User: The target is a monooxygenase from Alphaproteobacteria, and its site mixes aromatic and aliphatic side chains with hydroxyls, acids and exposed backbone. How does a binder cover the greasy parts without leaving polar groups stranded?

Target sequence: MSGFYVLAVPEFASLIDAAIKSGASKVHPRRGYYQLVEFDSEIEIWRRDTHMNEAVWYGCLTGGLDGKIAHFDADRLKLVATNEPILGAASA

Starting minibinder, 91 residues: SNLTPKETLEEVLKLLQAAAADPAKNLVGKQEKMIDLMKDDDYTVVKIMHPDMERFLEKVKAQPKINEAKVKEMLELFIAYAKARIKELSQ

Computed backbone of the complex, before any changes:
Amino acid sequence: MSGFYVLAVPEFASLIDAAIKSGASKVHPRRGYYQLVEFDSEIEIWRRDTHMNEAVWYGCLTGGLDGKIAHFDADRLKLVATNEPILGAASA
Amino acid sequence: SNLTPKETLEEVLKLLQAAAADPAKNLVGKQEKMIDLMKDDDYTVVKIMHPDMERFLEKVKAQPKINEAKVKEMLELFIAYAKARIKELSQ
Repeated sequence: MSGFYVLAVPEFASLIDAAIKSGASKVHPRRGYYQLVEFDSEIEIWRRDTHMNEAVWYGCLTGGLDGKIAHFDADRLKLVATNEPILGAASA
Repeated sequence: SNLTPKETLEEVLKLLQAAAADPAKNLVGKQEKMIDLMKDDDYTVVKIMHPDMERFLEKVKAQPKINEAKVKEMLELFIAYAKARIKELSQ
């Protein structure tokens, strides 16, 4: 499973919608302060589809990522699936 | 609070950059300072970053040996966000 965690605040509601339109495989119900957005092999999200300004946009991934950043700039992000755990936890 | 929102982000940015340069040396043991600095701020920009940082730091603390490459990747995301918010507040 690959995915990223979106902080459940109004500034990021449009990111969830854009992720669904971009092919997210599942958007989980809110758990605590976050919603997990899953994708299968990859997902590409364009900032113009989120209606977010650049400053808010750069906060899209700071909630956590189970995946690999293929690209991330002011216009788009592209994530690809990985088997590696987030934040350096060794697979057990 | 004696710091403006921009000054708060500038201090957080300095800590993030030091941590990214050497996470084993500069991240472990400095987490409380980052969190405390963000807690004193009432504006939305720093408040959004605070939950993400707290979650990140808890995951780092839970690991007996950090994967520095993955930790640096997350730190670069926080750095990019802080820089973008500082630029916004400078205009």

Reply: It has to match both shape and polarity, here mainly through its third and fourth helices. All structures and outcomes that follow are computed predictions, with no binding measurements behind them. Each trial mutates the template, meaning the best binder so far, and is compared with it.

User: Would you expect F78Y to destabilise the complex?

Reply: Yes, it is likely to be greatly destabilised. Binder Phe78, in helix 4, rests on target Thr62, and with tyrosine no reliable pose emerges. The added hydroxyl may be hard to accommodate in this template.

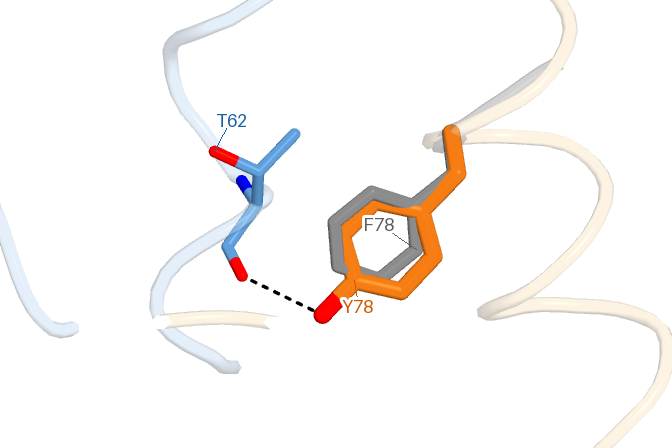
F78Y beside target Thr62, with the old side chain gray, the new one orange and the target's residues blue. Only one of the repeated predictions is pictured each time, with dashes for its possible hydrogen bonds; only those that persist from model to model count as bonds in the text.

User: How does R55N+E73K alter the interaction?

Reply: The predicted interaction is sharply diminished. Binder Arg55, in helix 3, lies against target Tyr5 and Tyr34 and hydrogen-bonds to the Gly63 backbone, while binder Glu73, in helix 4, meets target Ile69. Both replacements only graze the target. Asparagine probably lacks the reach, but either mutation could be responsible.

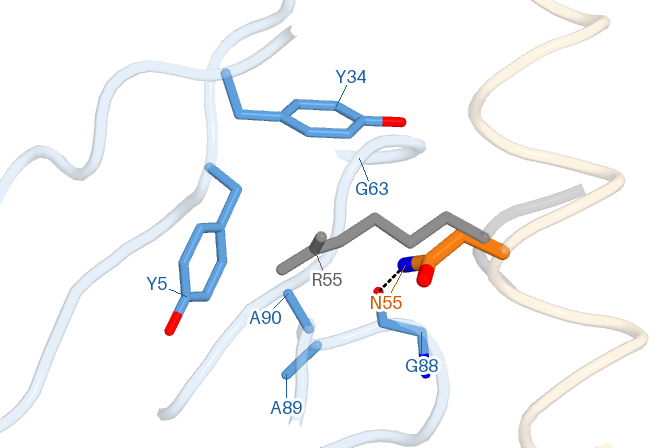
R55N with target Tyr5, Tyr34 and Gly63.

User: Should Q63W be considered a gain-of-binding variant?

Reply: No, it is predicted to be neutral. Binder Gln63, in a loop, skims target Leu87 and Gly88. Tryptophan settles against target Gly88 and Ala89, but binder Glu73 loses target Ile69, perhaps offsetting the added contact.

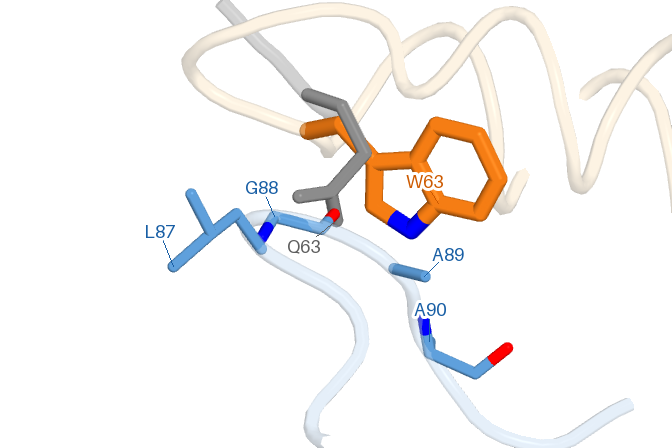
Q63W with target Leu87, Gly88, Ala89 and Ala90.

User: Is binding worse or better with D52K+Y81L?

Reply: Far worse, by prediction. Binder Asp52, in helix 3, hydrogen-bonds to target Tyr34, Thr62 and the Gly63 backbone. Binder Tyr81, in helix 4, covers target Ala55, Tyr58 and Gly59. The variant cannot be placed with confidence; a long cation may disrupt the polar cluster, leucine may replace the ring poorly, or both.

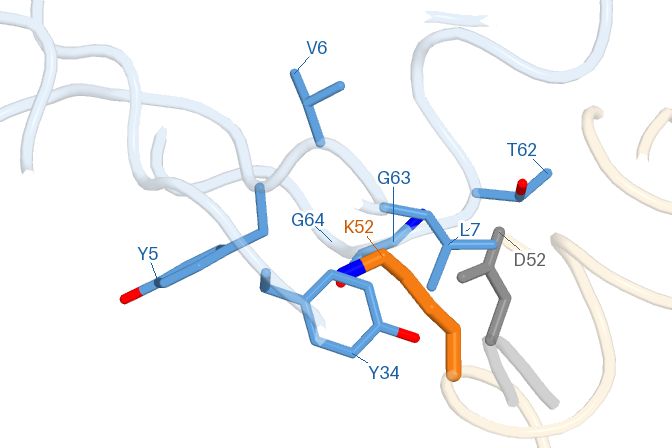
D52K laid onto the template's pose, near target Tyr34, Thr62 and Gly63.

User: Classify binding with L77M as increased, decreased or unchanged.

Reply: Decreased, in the model. Binder Leu77, in helix 4, sits among target Leu61, Ile69 and Phe72. Methionine trades Phe72 for target Leu65, and binder Tyr81 gains target Thr62. Compact, branched leucine seems to fit this hydrophobic patch better than a flexible chain.

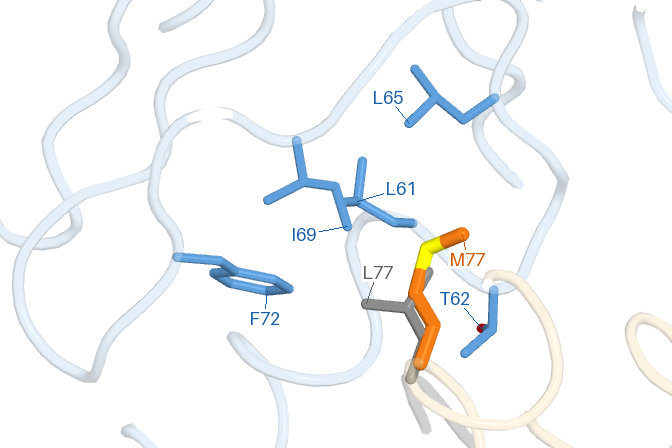
L77M among target Leu61, Leu65, Ile69 and Phe72.

User: Would Y81E destabilise the complex?

Reply: Yes, severe destabilisation is expected. The binder's ring lies across target Ala55, Tyr58 and Gly59, whereas glutamate yields no dependable pose. This helical surface probably offers a carboxylate little in return for the water it must shed.

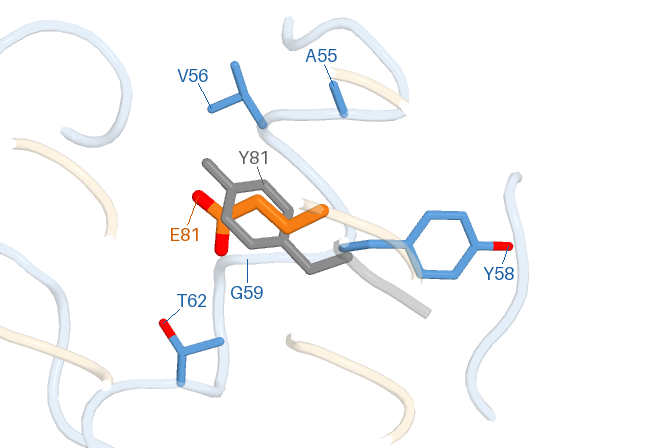
Y81E with target Ala55, Tyr58 and Gly59.

User: State how D52N alters the interaction.

Reply: The predicted interaction is enhanced, and D52N joins the template. Binder Asn52 keeps the hydrogen bonds to target Tyr34 and Thr62 and stays against Thr62 and Gly63, although its own backbone's bond to Tyr34 and the bond to the Gly63 backbone disappear. The contacts alone don't explain the gain; a neutral amide may cost less to bury than a charge.

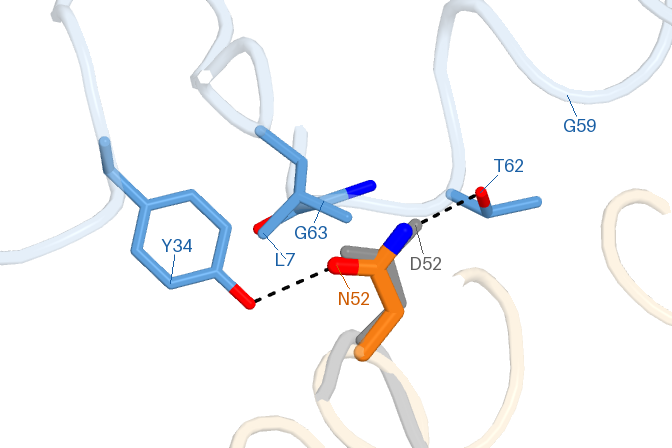
D52N with target Tyr34, Thr62 and Gly63.

User: Does F78H+E88R count as a gain of binding?

Reply: No, a large loss is predicted. In the template, Phe78 meets target Thr62, and Glu88, also in helix 4, hydrogen-bonds to target Asn53 and touches Ala55. The variant has no convincing pose. The more polar ring or the reversed charge could be to blame.

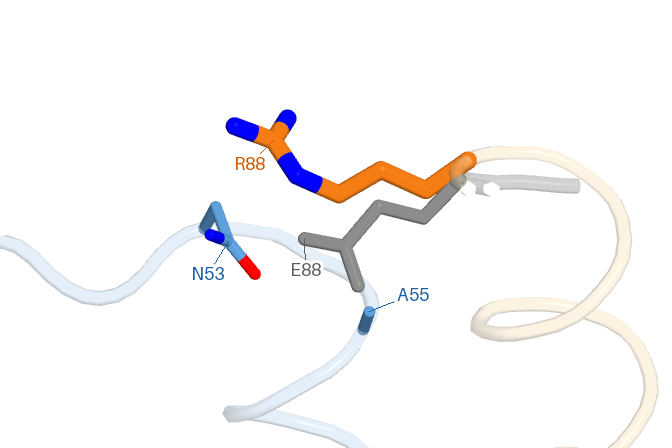
E88R with target Asn53 and Ala55.

User: Is binding worse or better with A80L?

Reply: Neither; predicted binding is about the same. Binder Ala80, in helix 4, hardly reaches target Tyr58, while leucine contacts both Tyr58 and Phe72. There appears to be room for the bulk but little reward, so alanine stays.

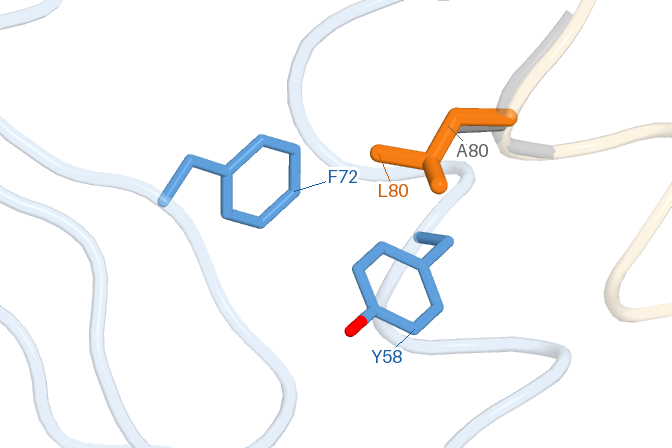
A80L with target Tyr58 and Phe72.

User: How would you classify the effect of R55V+E88I?

Reply: Computed binding is greatly decreased. Binder Arg55 and Glu88 hydrogen-bond to the target's Gly63 backbone and Asn53, respectively. Valine and isoleucine side chains cannot make those bonds, which may be why no reliable pose appears, though their effects cannot be separated.

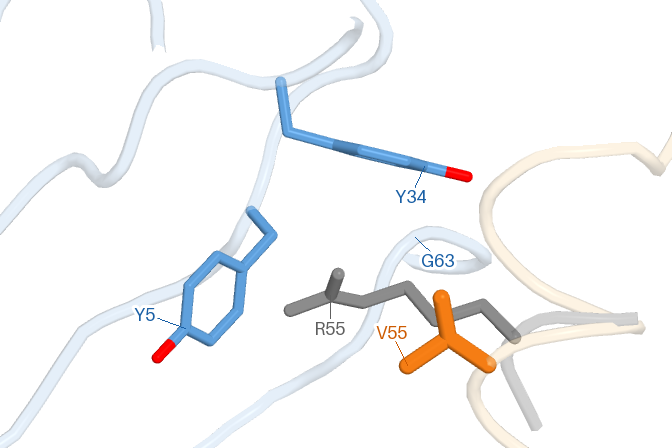
R55V laid onto the template's pose, with target Tyr5, Tyr34 and Gly63.

User: Would you expect F56H to destabilise the complex?

Reply: No, stability likely stays about the same. Binder Phe56, in helix 3, leans on target Leu87, and histidine makes no lasting contact. That suggests this hydrophobic contact contributes little. The template keeps phenylalanine.

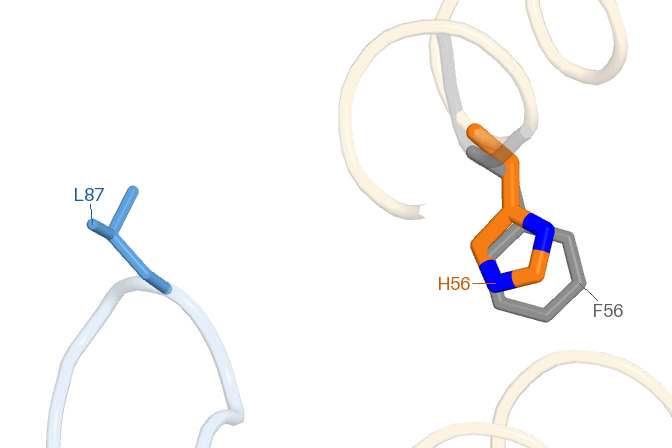
F56H with target Leu87.

User: What does N52S+M74S do to the interaction?

Reply: It is strongly diminished in the prediction. Binder Ser52 holds target Thr62 but loses Tyr34 and Gly63. Binder Met74, in helix 4, spans target Thr62, Gly64 and Leu87, whereas serine only brushes Leu87. Binder Pro51 picks up target Tyr33, yet one or both serines seem too short for their places.

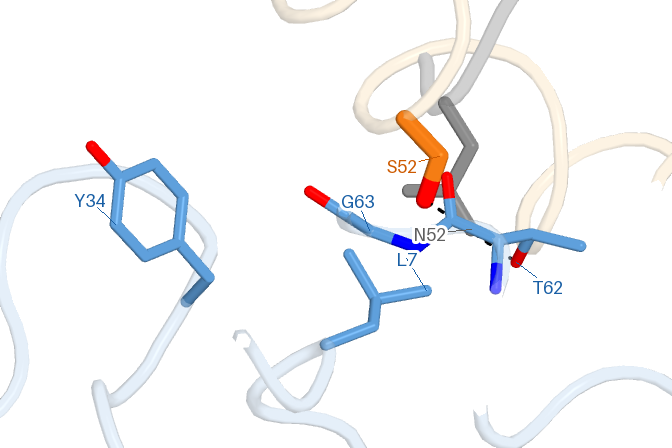
N52S with target Tyr34, Thr62 and Gly63.

User: Is Y81F a gain-of-binding variant?

Reply: Yes, it is predicted to gain binding, and it is carried forward. Binder Phe81 keeps target Ala55, Tyr58 and Gly59 and adds Thr62. Elsewhere, binder Thr44 gains target Glu11 and binder Ala84 loses target Ala55. Together with the glutamate result, this suggests the patch prefers a wholly nonpolar ring.

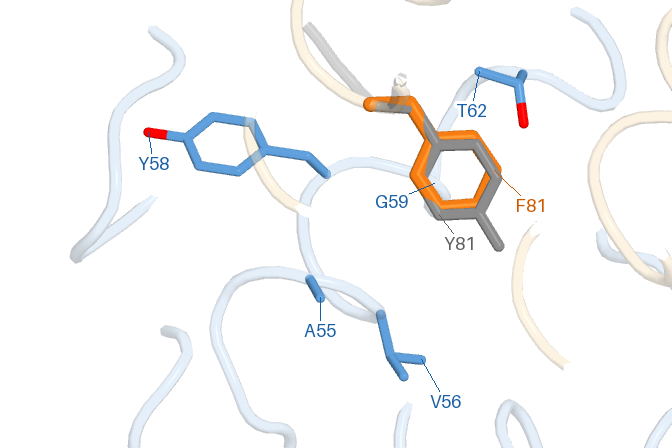
Y81F with target Ala55, Tyr58, Gly59 and Thr62.

User: Is binding worse or better with L77F?

Reply: Much worse, as modelled. Like leucine, binder Phe77 contacts target Leu61, Ile69 and Phe72, so its partners don't explain the drop. Since methionine also loses ground, this patch probably selects for shape as well as hydrophobicity.

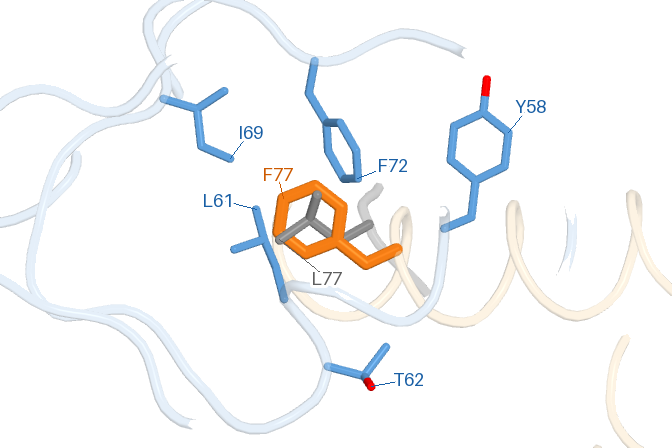
L77F among target Leu61, Ile69 and Phe72.

User: Classify the effect of F78Y on the current template.

Reply: Predicted binding is essentially unchanged, so Phe78 stays. Binder Tyr78 remains against target Thr62 and adds a hydrogen bond to its backbone. Binder Lys70 gains a bond to the target's Leu65 backbone, while binder Gln63 loses target Leu87. The same mutation is very damaging in the starting design, so D52N, Y81F or both apparently make the hydroxyl tolerable.

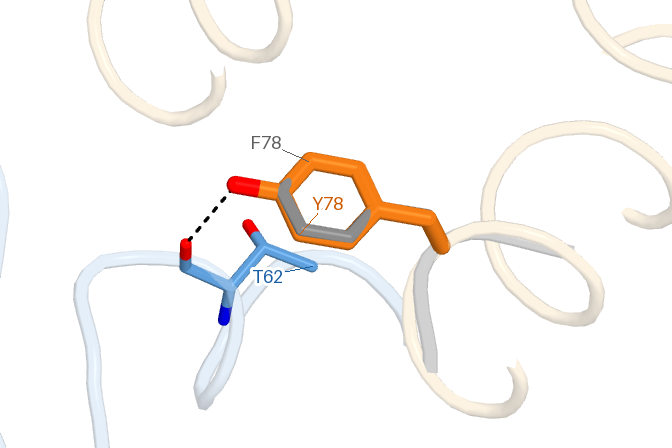
F78Y with target Thr62.

User: Would R85G+K87R destabilise the complex?

Reply: No, the complex is likely stabilised, and both mutations enter the template. In helix 4, Gly85 gives up most of arginine's contact with target Ala55, while Arg87 forms a salt bridge with target Glu54, which lysine scarcely reaches. Target Ala55 gains binder Val45 and Ala84 but loses Phe81. Binder Lys70 bonds to the target's Leu65 backbone, and binder Phe56 and Gln63 leave target Leu87. The bridge or the repacking may help, but neither mutation is tested alone.

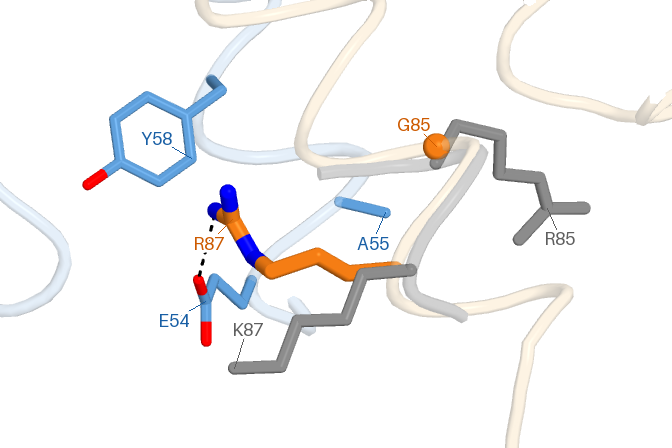
R85G+K87R with target Glu54, Ala55 and Tyr58.

User: State how K70G alters the interaction.

Reply: It leaves the predicted interaction much as it is. Binder Lys70, in helix 4, hydrogen-bonds to the target's Leu65 backbone, and glycine keeps no persistent contact. The bond seems dispensable, perhaps because water can replace it.

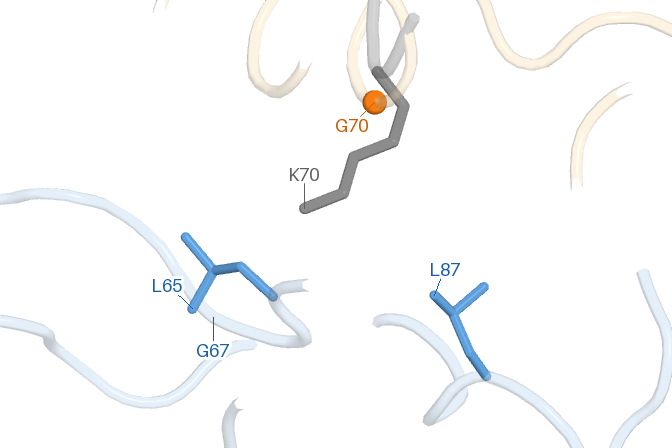
K70G with target Leu65, Gly67 and Leu87.

User: Should P51V+R87Q be considered a gain of binding?

Reply: No, it is computed to be neutral and is not kept. In helix 3, binder Val51 retains proline's contact with target Leu7 but loses the backbone hydrogen bond to target Tyr34. Binder Gln87 loses the bridge to target Glu54. Meanwhile, binder Gln63 gains target Leu87, and binder Lys70 gains target Ile86 and a bond to the Gly67 backbone. Either these compensate or the lost contacts matter little.

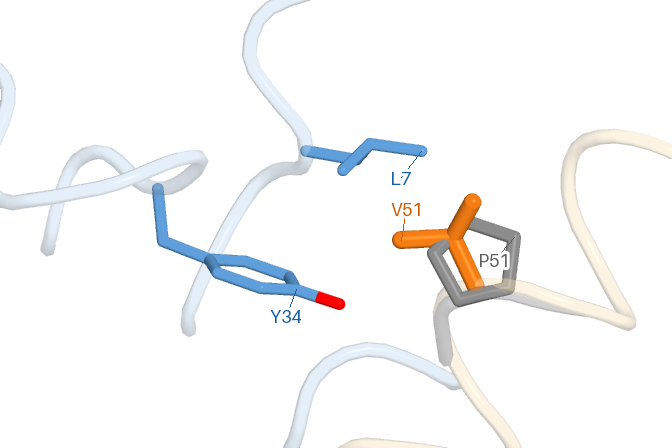
P51V with target Leu7 and Tyr34.

User: Is binding worse or better with K70H?

Reply: Neither, according to the prediction. Binder His70 loses lysine's bond to the target's Leu65 backbone and only grazes target Leu87. As with glycine, the position appears tolerant, and lysine stays.

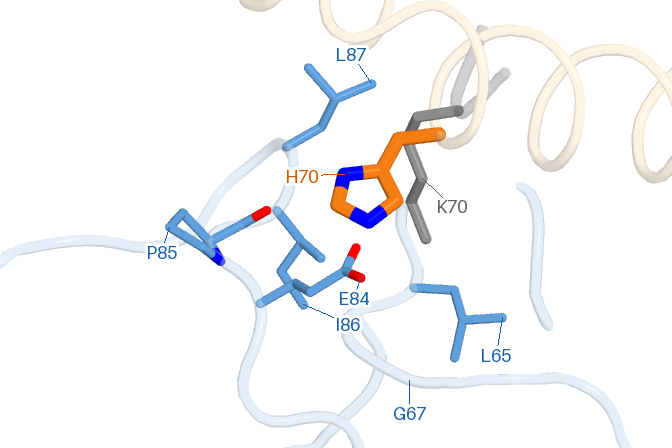
K70H with target Leu65, Gly67 and Leu87.

User: Which design is best overall?

Reply: The one carrying D52N+Y81F+R85G+K87R. It is predicted to bind far better than the start, with a confidently modelled interface.

Its sequence: SNLTPKETLEEVLKLLQAAAADPAKNLVGKQEKMIDLMKDDDYTVVKIMHPNMERFLEKVKAQPKINEAKVKEMLELFIAFAKAGIRELSQ

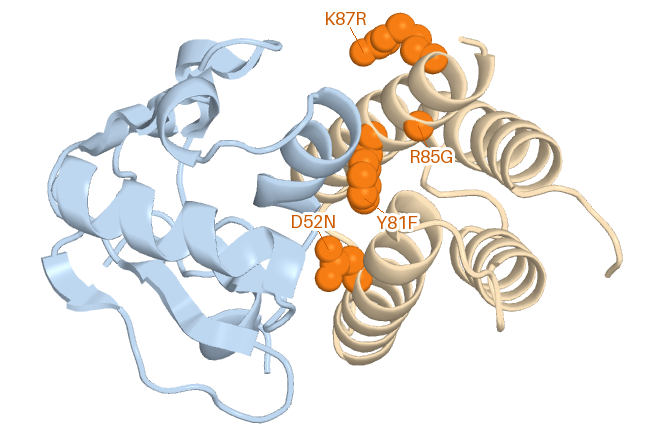
The final complex, with the target pale blue, the binder pale orange and side chains that differ from the start as orange spheres.

User: What does this target want from a binder?

Reply: The predictions favor a closely fitted nonpolar face on binder helix 4: Leu77 against target Leu61, Ile69 and Phe72, Phe81 over target Tyr58, Gly59 and Thr62, and Phe78 and probably Met74 beside target Thr62. On helix 3, they favor a neutral amide, Asn52, bonding to target Tyr34 and Thr62.

Judging only from paired mutations, they also favor keeping binder Arg55 for the target's Gly63 backbone and binder Glu88 for target Asn53, along with the binder's Gly85 and Arg87 combination. Binder positions 56, 63, 70 and 80 tolerate the replacements tried.

In the binder, they argue against methionine or phenylalanine at 77, an acid at 81, and serine at both 52 and 74. Tyrosine at 78 is a risk, because its predicted effect depends on the residues around it.